# Tuning a nanobody against a DUF5666 domain-containing protein

The target is a DUF5666 domain-containing protein from Pseudonocardiaceae.

Target sequence: MRKLLLLVPVVLLLSGCASEWNGEVRFKVRTIGEISSGPVVALDVDGDKPSGTLEQLTSGVTKPDQLPAGVKVGDVVVCSVRQHDANGFDGGNTETAIGPCKRA

The site consists of several strands and their adjoining loops. The binder, a nanobody, meets it mainly through CDR2 and the neighbouring framework.

Starting nanobody: QVQLQESGGGLVQPGGSLRLSCAASGFTVRRAWTSWVRQAPGEGREWVSSISRGSGLTFYAKSVKGRFTIARDNVKNTLYLLMDSLKSDDTAVYYCAKDEGNQVFKPGSWGQGTQVTVSS

Predicted structure:
Amino acid sequence: MRKLLLLVPVVLLLSGCASEWNGEVRFKVRTIGEISSGPVVALDVDGDKPSGTLEQLTSGVTKPDQLPAGVKVGDVVVCSVRQHDANGFDGGNTETAIGPCKRA
Amino acid sequence: QVQLQESGGGLVQPGGSLRLSCAASGFTVRRAWTSWVRQAPGEGREWVSSISRGSGLTFYAKSVKGRFTIARDNVKNTLYLLMDSLKSDDTAVYYCAKDEGNQVFKPGSWGQGTQVTVSS
Repeated sequence: MRKLLLLVPVVLLLSGCASEWNGEVRFKVRTIGEISSGPVVALDVDGDKPSGTLEQLTSGVTKPDQLPAGVKVGDVVVCSVRQHDANGFDGGNTETAIGPCKRA
Repeated sequence: QVQLQESGGGLVQPGGSLRLSCAASGFTVRRAWTSWVRQAPGEGREWVSSISRGSGLTFYAKSVKGRFTIARDNVKNTLYLLMDSLKSDDTAVYYCAKDEGNQVFKPGSWGQGTQVTVSS
């Protein structure tokens, strides 16, 4: 009984380890565009893609509040990136957060 | 009921820019993979770009990478395609889709499309 009942809590504790990746990644600012809620910033990975990520990391979008003031197209930034998939069984539900970023 | 309404298409010269919009209802764009696809006259549908759940990780077809940007407004529940450096080969009807395939493009629901024409 203890092994069967307590495996549910142990499984919940273990589910986070294989389902998270964190790192600092270099990006080049490719585009600063405009949507109805304000500016958006497109970022492309600058240089080698990080390894061991839960989802392939090549490009992303973020908002200016994650970036140093005054960034422009062509600038290189280093961003904290966190990837998390609370359901490690379904890797397609990975969520990736890009930012905060600093100048390279 | 999932509904998608594209807008913002038009006629532009080569090298021009357009912003397409896709107003969504019946689902939350932040919680879904969403995509742009296009169909040129006499061609099959071509995947253009996708944006992931949550944080906005983006993916592009090789033919548009560097020129197009997919983005999302979670407050307005709207998907965008920002198109720069347009070429005649970009002429097509553009559709947005709620994508059922997670990281692999597998559209489930579509809008009615918006025409983009690039000609001199």

Nanobody CDR2 lies against target E55, L57, S59 to V61, N93 and T96, while the framework meets target R30, G33 to S37 and V40. Numbering is sequential along each chain, and residues belong to the nanobody unless marked as the target's.

All structures and outcomes here are computed predictions, not laboratory measurements. Each mutant is built from, and compared with, the best design so far, called the working design.

## R53G

What happens when this CDR2 arginine loses its side chain?

Prediction: The mutant ranks far worse. R53 rests against target N93 and hydrogen-bonds to it, whereas the glycine mutant has no reliable placement on the target. Losing that contact, and perhaps loosening the loop, is a likely cause.

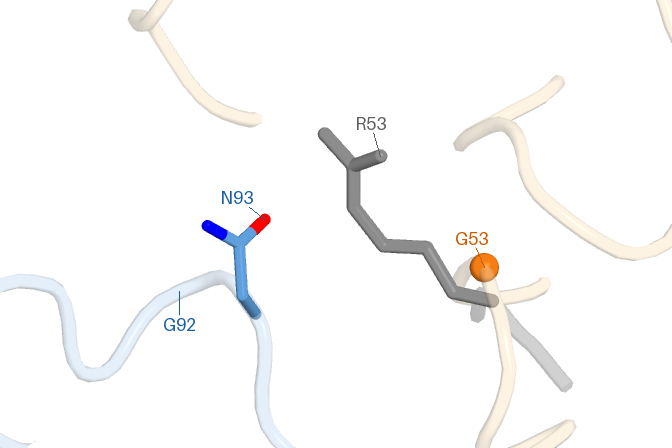
R53G overlaid on the earlier pose near target G92 and N93, with the old side chain gray, the new residue orange and the target blue. Dashes in these pictures mark polar contacts in a single prediction; some don't hold up in repeat predictions, and the text doesn't count them.

## S55R

How does a long, charged arginine fare in place of this CDR2 serine?

Prediction: S55R is expected to be a much weaker binder. Serine sits against target T96 and hydrogen-bonds to its backbone. No dependable complex emerges with arginine, which may be too large for a position so near the target's main chain.

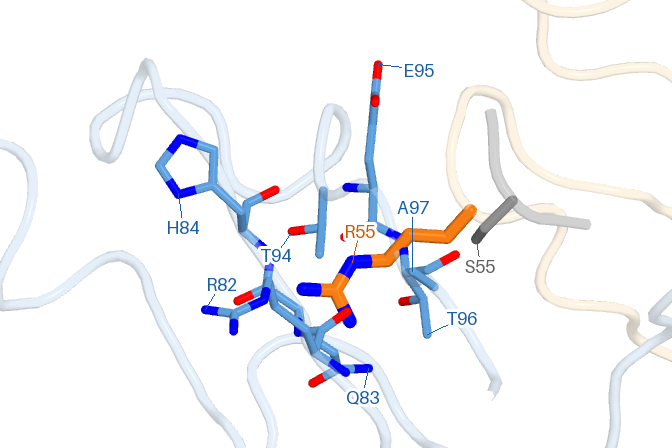
S55R overlaid on the earlier pose, with target R82 to H84 and T94 to A97.

## G56I

What does isoleucine do in place of this CDR2 glycine?

Prediction: It is predicted to diminish binding sharply. G56 makes a main-chain hydrogen bond with target V61, and the mutant's binding position is uncertain. A bulky, branched hydrophobic residue may disfavor the backbone shape this pairing needs.

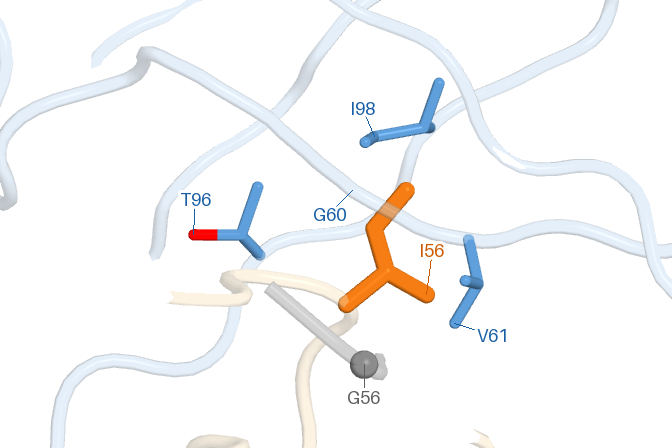
G56I overlaid on the earlier pose, with target G60, V61, T96 and I98.

## S55H

And if CDR2 position 55 takes a histidine?

Prediction: S55H ranks far worse. Serine's contact with target T96 gives way to a complex that cannot be modelled with confidence. Histidine is mostly neutral, so size is a more plausible link with the arginine result than charge.

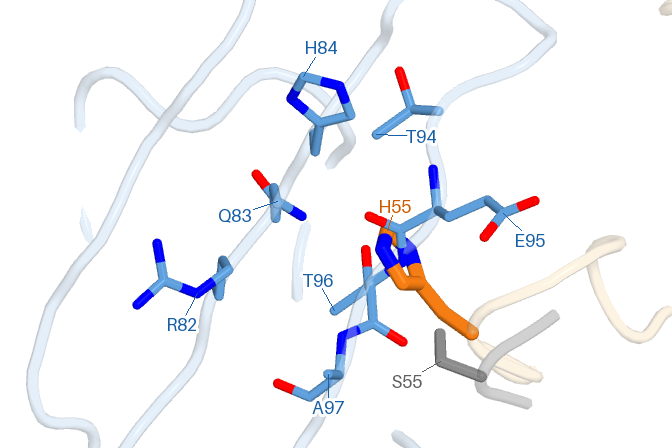
S55H overlaid on the earlier pose, with target R82 to H84 and T94 to A97.

## Q103R

What follows from turning this CDR3 glutamine into arginine?

Prediction: Q103R is predicted to boost binding, and it becomes the working design. Glutamine only grazes target E55, and arginine makes no lasting target contact, but nanobody W33 now leans on target E55. A positive charge may suit this acidic neighbourhood, though no direct contact of R103 explains the gain.

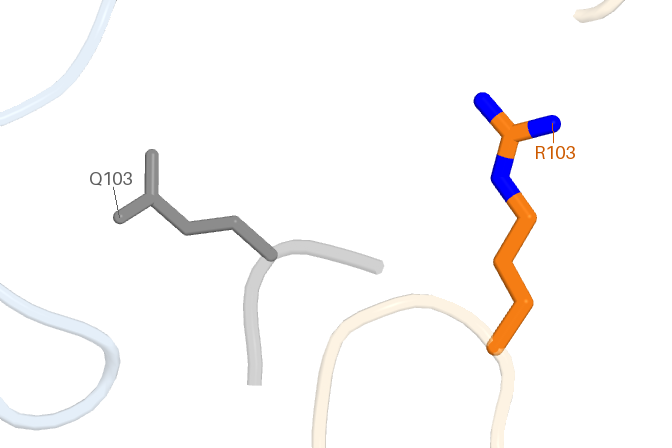
Q103R with the old binder overlaid on the new pose and no target residue close enough to draw.

## V29I

Does lengthening this CDR1 valine to isoleucine matter?

Prediction: The mutant ranks about the same and is not kept. Neither residue holds a contact with the target. Elsewhere, A71 settles against target V40 while D73 loses its hydrogen bond to the backbone of target S37.

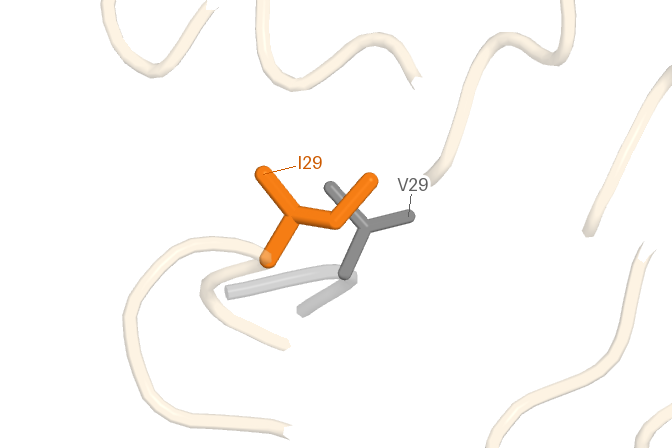
V29I, with no target residue close enough to draw.

## D99N

What is the effect of neutralizing this CDR3 aspartate?

Prediction: Expected binding is essentially unchanged, so D99 stays. Neither the acid nor the amide steadily engages the target, and an added contact between A71 and target V40 makes no evident difference.

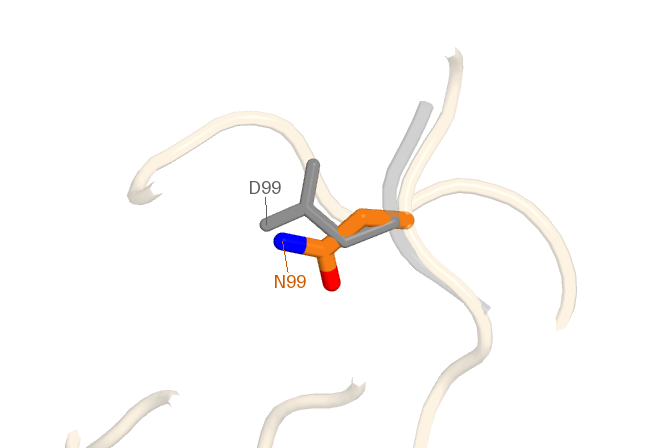
D99N, with no target residue near enough to show.

## R53N

How does asparagine compare with arginine at CDR2 position 53?

Prediction: R53N is expected to be a weaker binder. Arginine's hydrogen bond and packing with target N93 dwindle to glancing contacts along target G92 to E95, suggesting that asparagine lacks the reach. The backbone of target T96 also gains a hydrogen bond with S55 and loses one with G56.

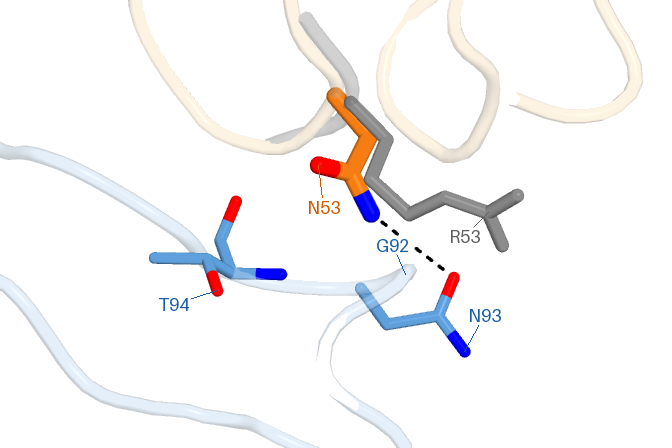
R53N beside target G92, N93 and T94.

## L57K

What if this CDR2 leucine becomes a lysine?

Prediction: The substitution is predicted to diminish binding greatly. Nanobody L57 nestles among target E55, L57 and T96, while the lysine mutant finds no convincing placement. Partly burying a charge there is probably costly, even beside a glutamate.

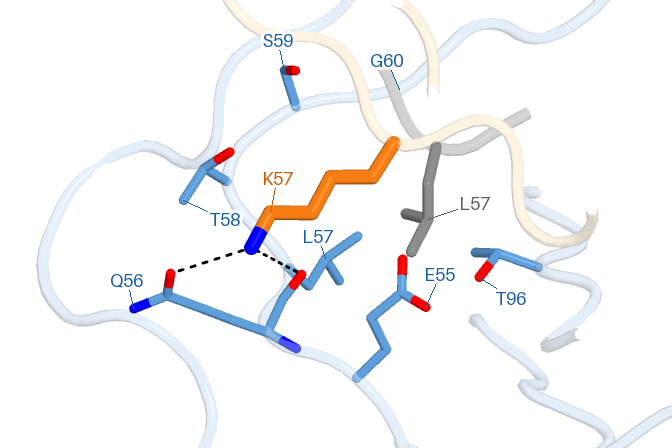
L57K beside target E55 to G60 and T96.

## R53D

What does reversing the charge at CDR2 position 53 do?

Prediction: R53D ranks far worse. Arginine's hold on target N93 is gone, and no trustworthy arrangement replaces it. Aspartate fares worse than the similarly sized asparagine, which points to its charge, perhaps through repulsion from target E95.

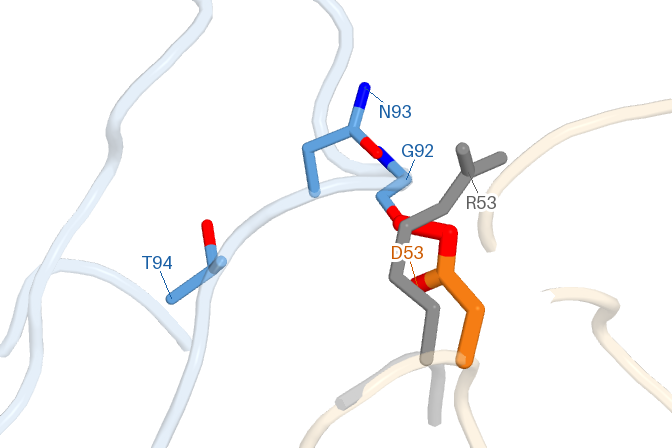
R53D beside target G92, N93 and T94.

## S55A

What happens when CDR2 serine 55 loses only its hydroxyl?

Prediction: The mutant is expected to be a weaker binder. In the working design, serine only brushes target T96. Alanine pairs with that residue backbone to backbone and touches target A97, while A71 gains contact with target V40 and D73 loses its bond to the backbone of target S37. These mixed changes do not clearly explain the decline.

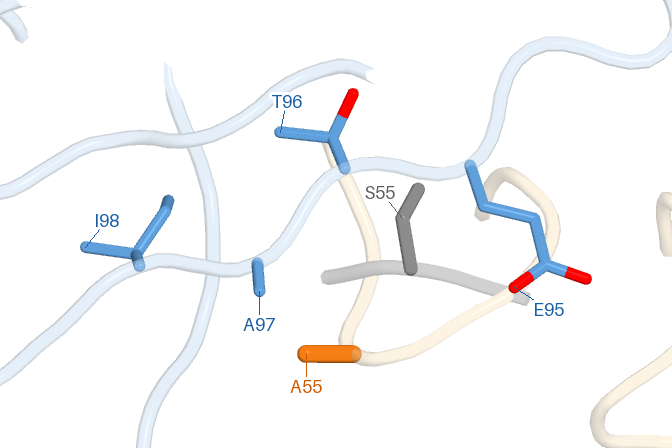
S55A beside target E95 to I98.

## R53T

How does a short, polar threonine serve at CDR2 position 53?

Prediction: R53T ranks worse. Threonine still touches target N93 but hydrogen-bonds to the backbone of target T94 instead, and A71 gains contact with target V40. Like asparagine, it seems to replace only part of what arginine provides.

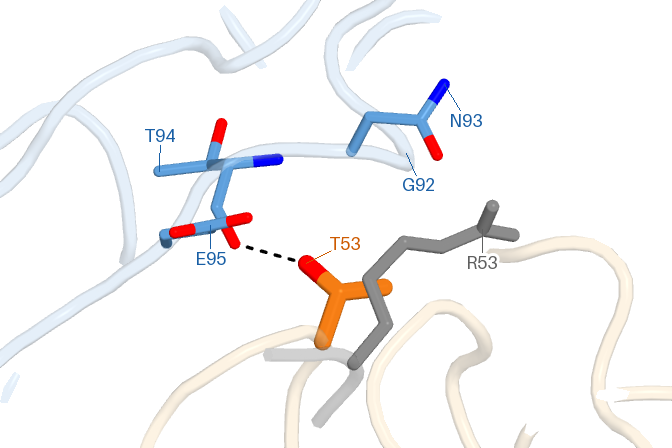
R53T beside target G92 to E95.

## R53E

What about glutamate, a longer acid, at the same position?

Prediction: R53E is expected to be a far weaker binder. The arginine that bonds to target N93 is lost, and the mutant cannot be placed reliably. Both acids fare alike, supporting the inference that negative charge is unwelcome here.

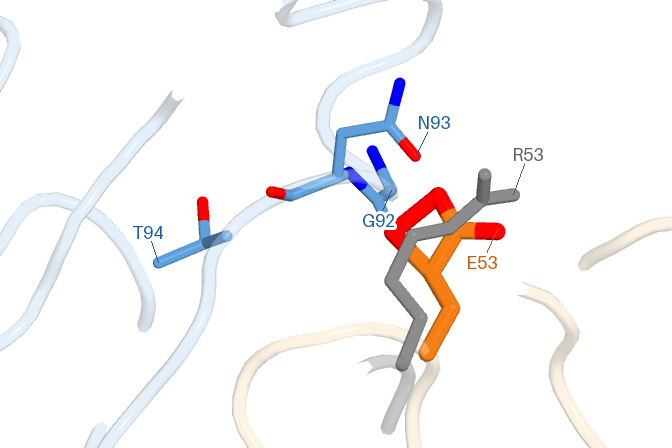
R53E beside target G92, N93 and T94.

## G56N

What comes of replacing CDR2 glycine 56 with asparagine?

Prediction: The mutant is expected to be a stronger binder, and G56N/Q103R becomes the working design. Asparagine keeps the main-chain bond with target V61 and adds packing against it. S55 gains hydrogen bonds to target E55 and the backbone of target T96, and A71 meets target V40, although W33 and R53 lose their packing against target E55 and N93, respectively. Asparagine readily adopts backbone shapes typical of glycine, which may let it add contact where isoleucine cannot.

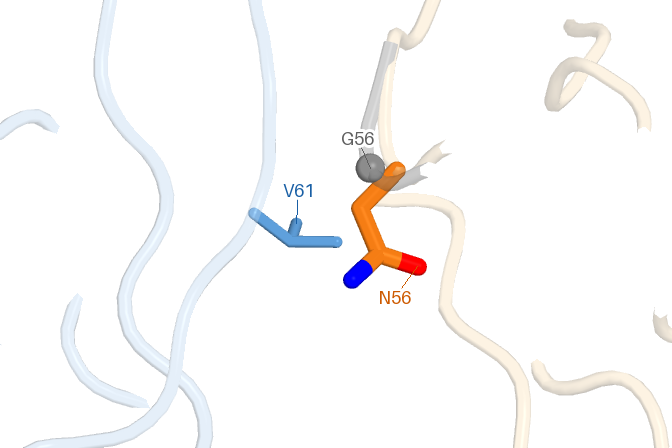
G56N beside target V61.

## L57K with N56 in place

How does lysine at CDR2 position 57 behave beside the new asparagine?

Prediction: It again ranks far worse. Leucine lies against target E55 and T96. Lysine instead touches target E55 and L57, forms a salt bridge with that glutamate and hydrogen-bonds to the backbone of target Q56. N56 gains a main-chain bond with target T96, but S55 loses its bond to target E55. The new polar contacts probably do not repay the cost of stripping water from lysine.

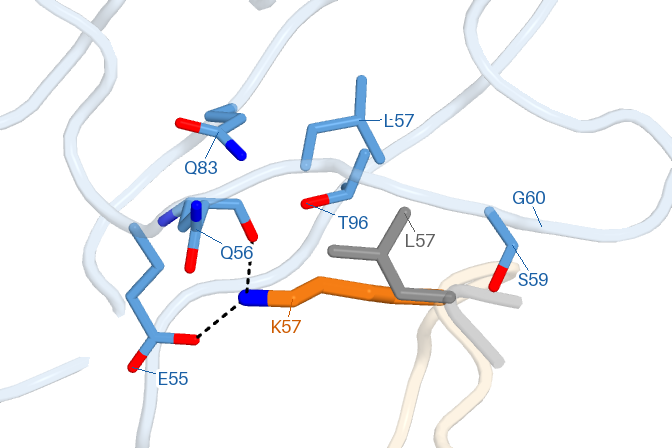
L57K beside target E55, Q56, L57, S59, G60, Q83 and T96.

## N56F

What does an aromatic ring do at CDR2 position 56?

Prediction: N56F is predicted to diminish binding severely. Phenylalanine keeps both the main-chain bond and the packing with target V61, while S55 loses its bond to target E55. The contacts barely account for so large a drop, but together with G56I it suggests that bulky hydrophobic residues strain this loop.

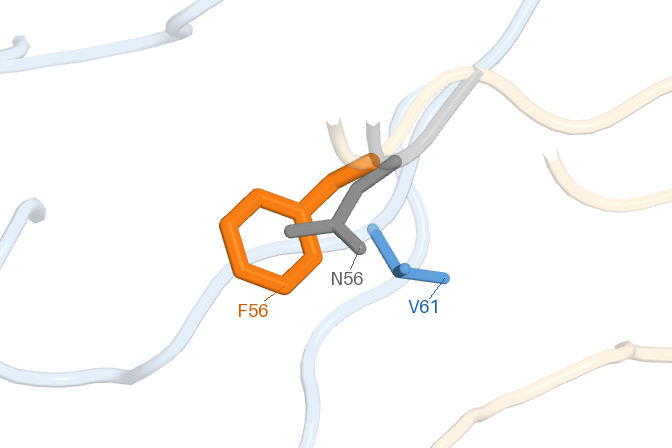
N56F beside target V61.

## L57F

How does phenylalanine compare with leucine at CDR2 position 57?

Prediction: L57F ranks worse. Beyond leucine's partners, target E55 and T96, the ring reaches target Q56, L57, V81, Q83 and I98. W33 regains target E55, and nanobody T58 adds hydrogen bonds to target S59. However, S55 loses its bond to target E55, and D73 its bond to the backbone of target S37. The larger ring may shift the interface, so wider contact need not mean a better fit.

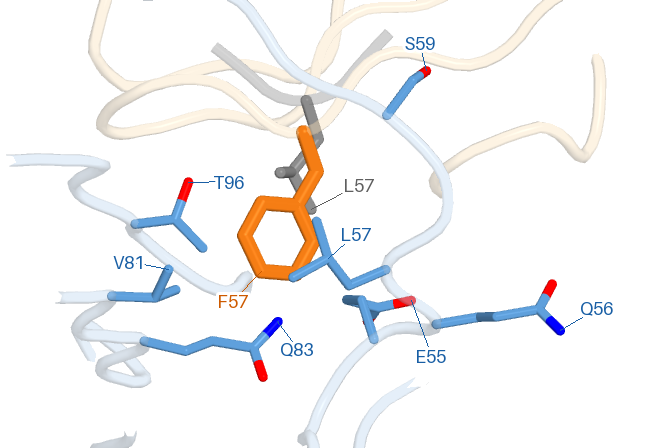
L57F beside target E55, Q56, L57, S59, V81, Q83 and T96.

## G56N/Q103R and what the target wants

The best design overall is G56N/Q103R. It ranks far better than the starting nanobody, and its interface is predicted with moderate confidence.

Final nanobody: QVQLQESGGGLVQPGGSLRLSCAASGFTVRRAWTSWVRQAPGEGREWVSSISRGSNLTFYAKSVKGRFTIARDNVKNTLYLLMDSLKSDDTAVYYCAKDEGNRVFKPGSWGQGTQVTVSS

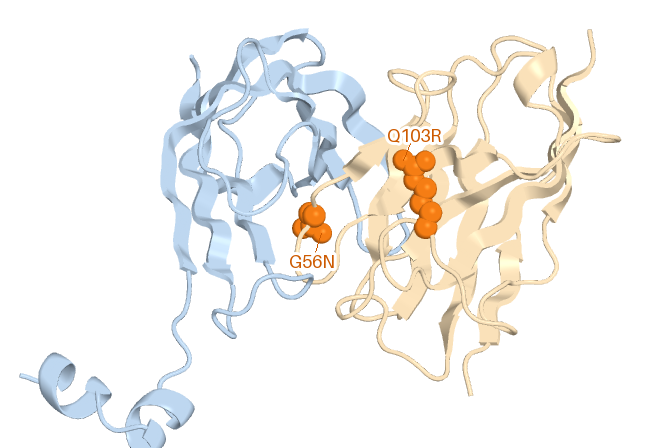
The final complex, with the target pale blue, the nanobody pale orange and the G56N/Q103R side chains as orange spheres.

The predictions favor a CDR2 that pairs its backbone with the target's, N56 with target V61 and nanobody T58 with target S59. The framework extends this interface: Y60, F68 and T69 hydrogen-bond to target R30, while R19, A71, D73, K76, Y80 and L82 cover target G33 to S37 and V40. Neither those framework positions nor position 58 is varied, so their preferences remain open.

Among the side chains tried, the predictions favor a long, positive arginine at 53 to reach target G92 and N93, a small hydroxyl-bearing serine at 55, a compact polar asparagine at 56 and a medium-sized aliphatic leucine at 57. Arginine at 103 is also favored, despite making no steady contact, while the conservative substitutions at 29 and 99 make little difference.

They disfavor acids or glycine at 53 and, less strongly, short polar residues there. They also count against large residues or alanine at 55, bulky hydrophobic residues at 56, and lysine or phenylalanine at 57, even when the substitution adds a salt bridge or touches more of the target.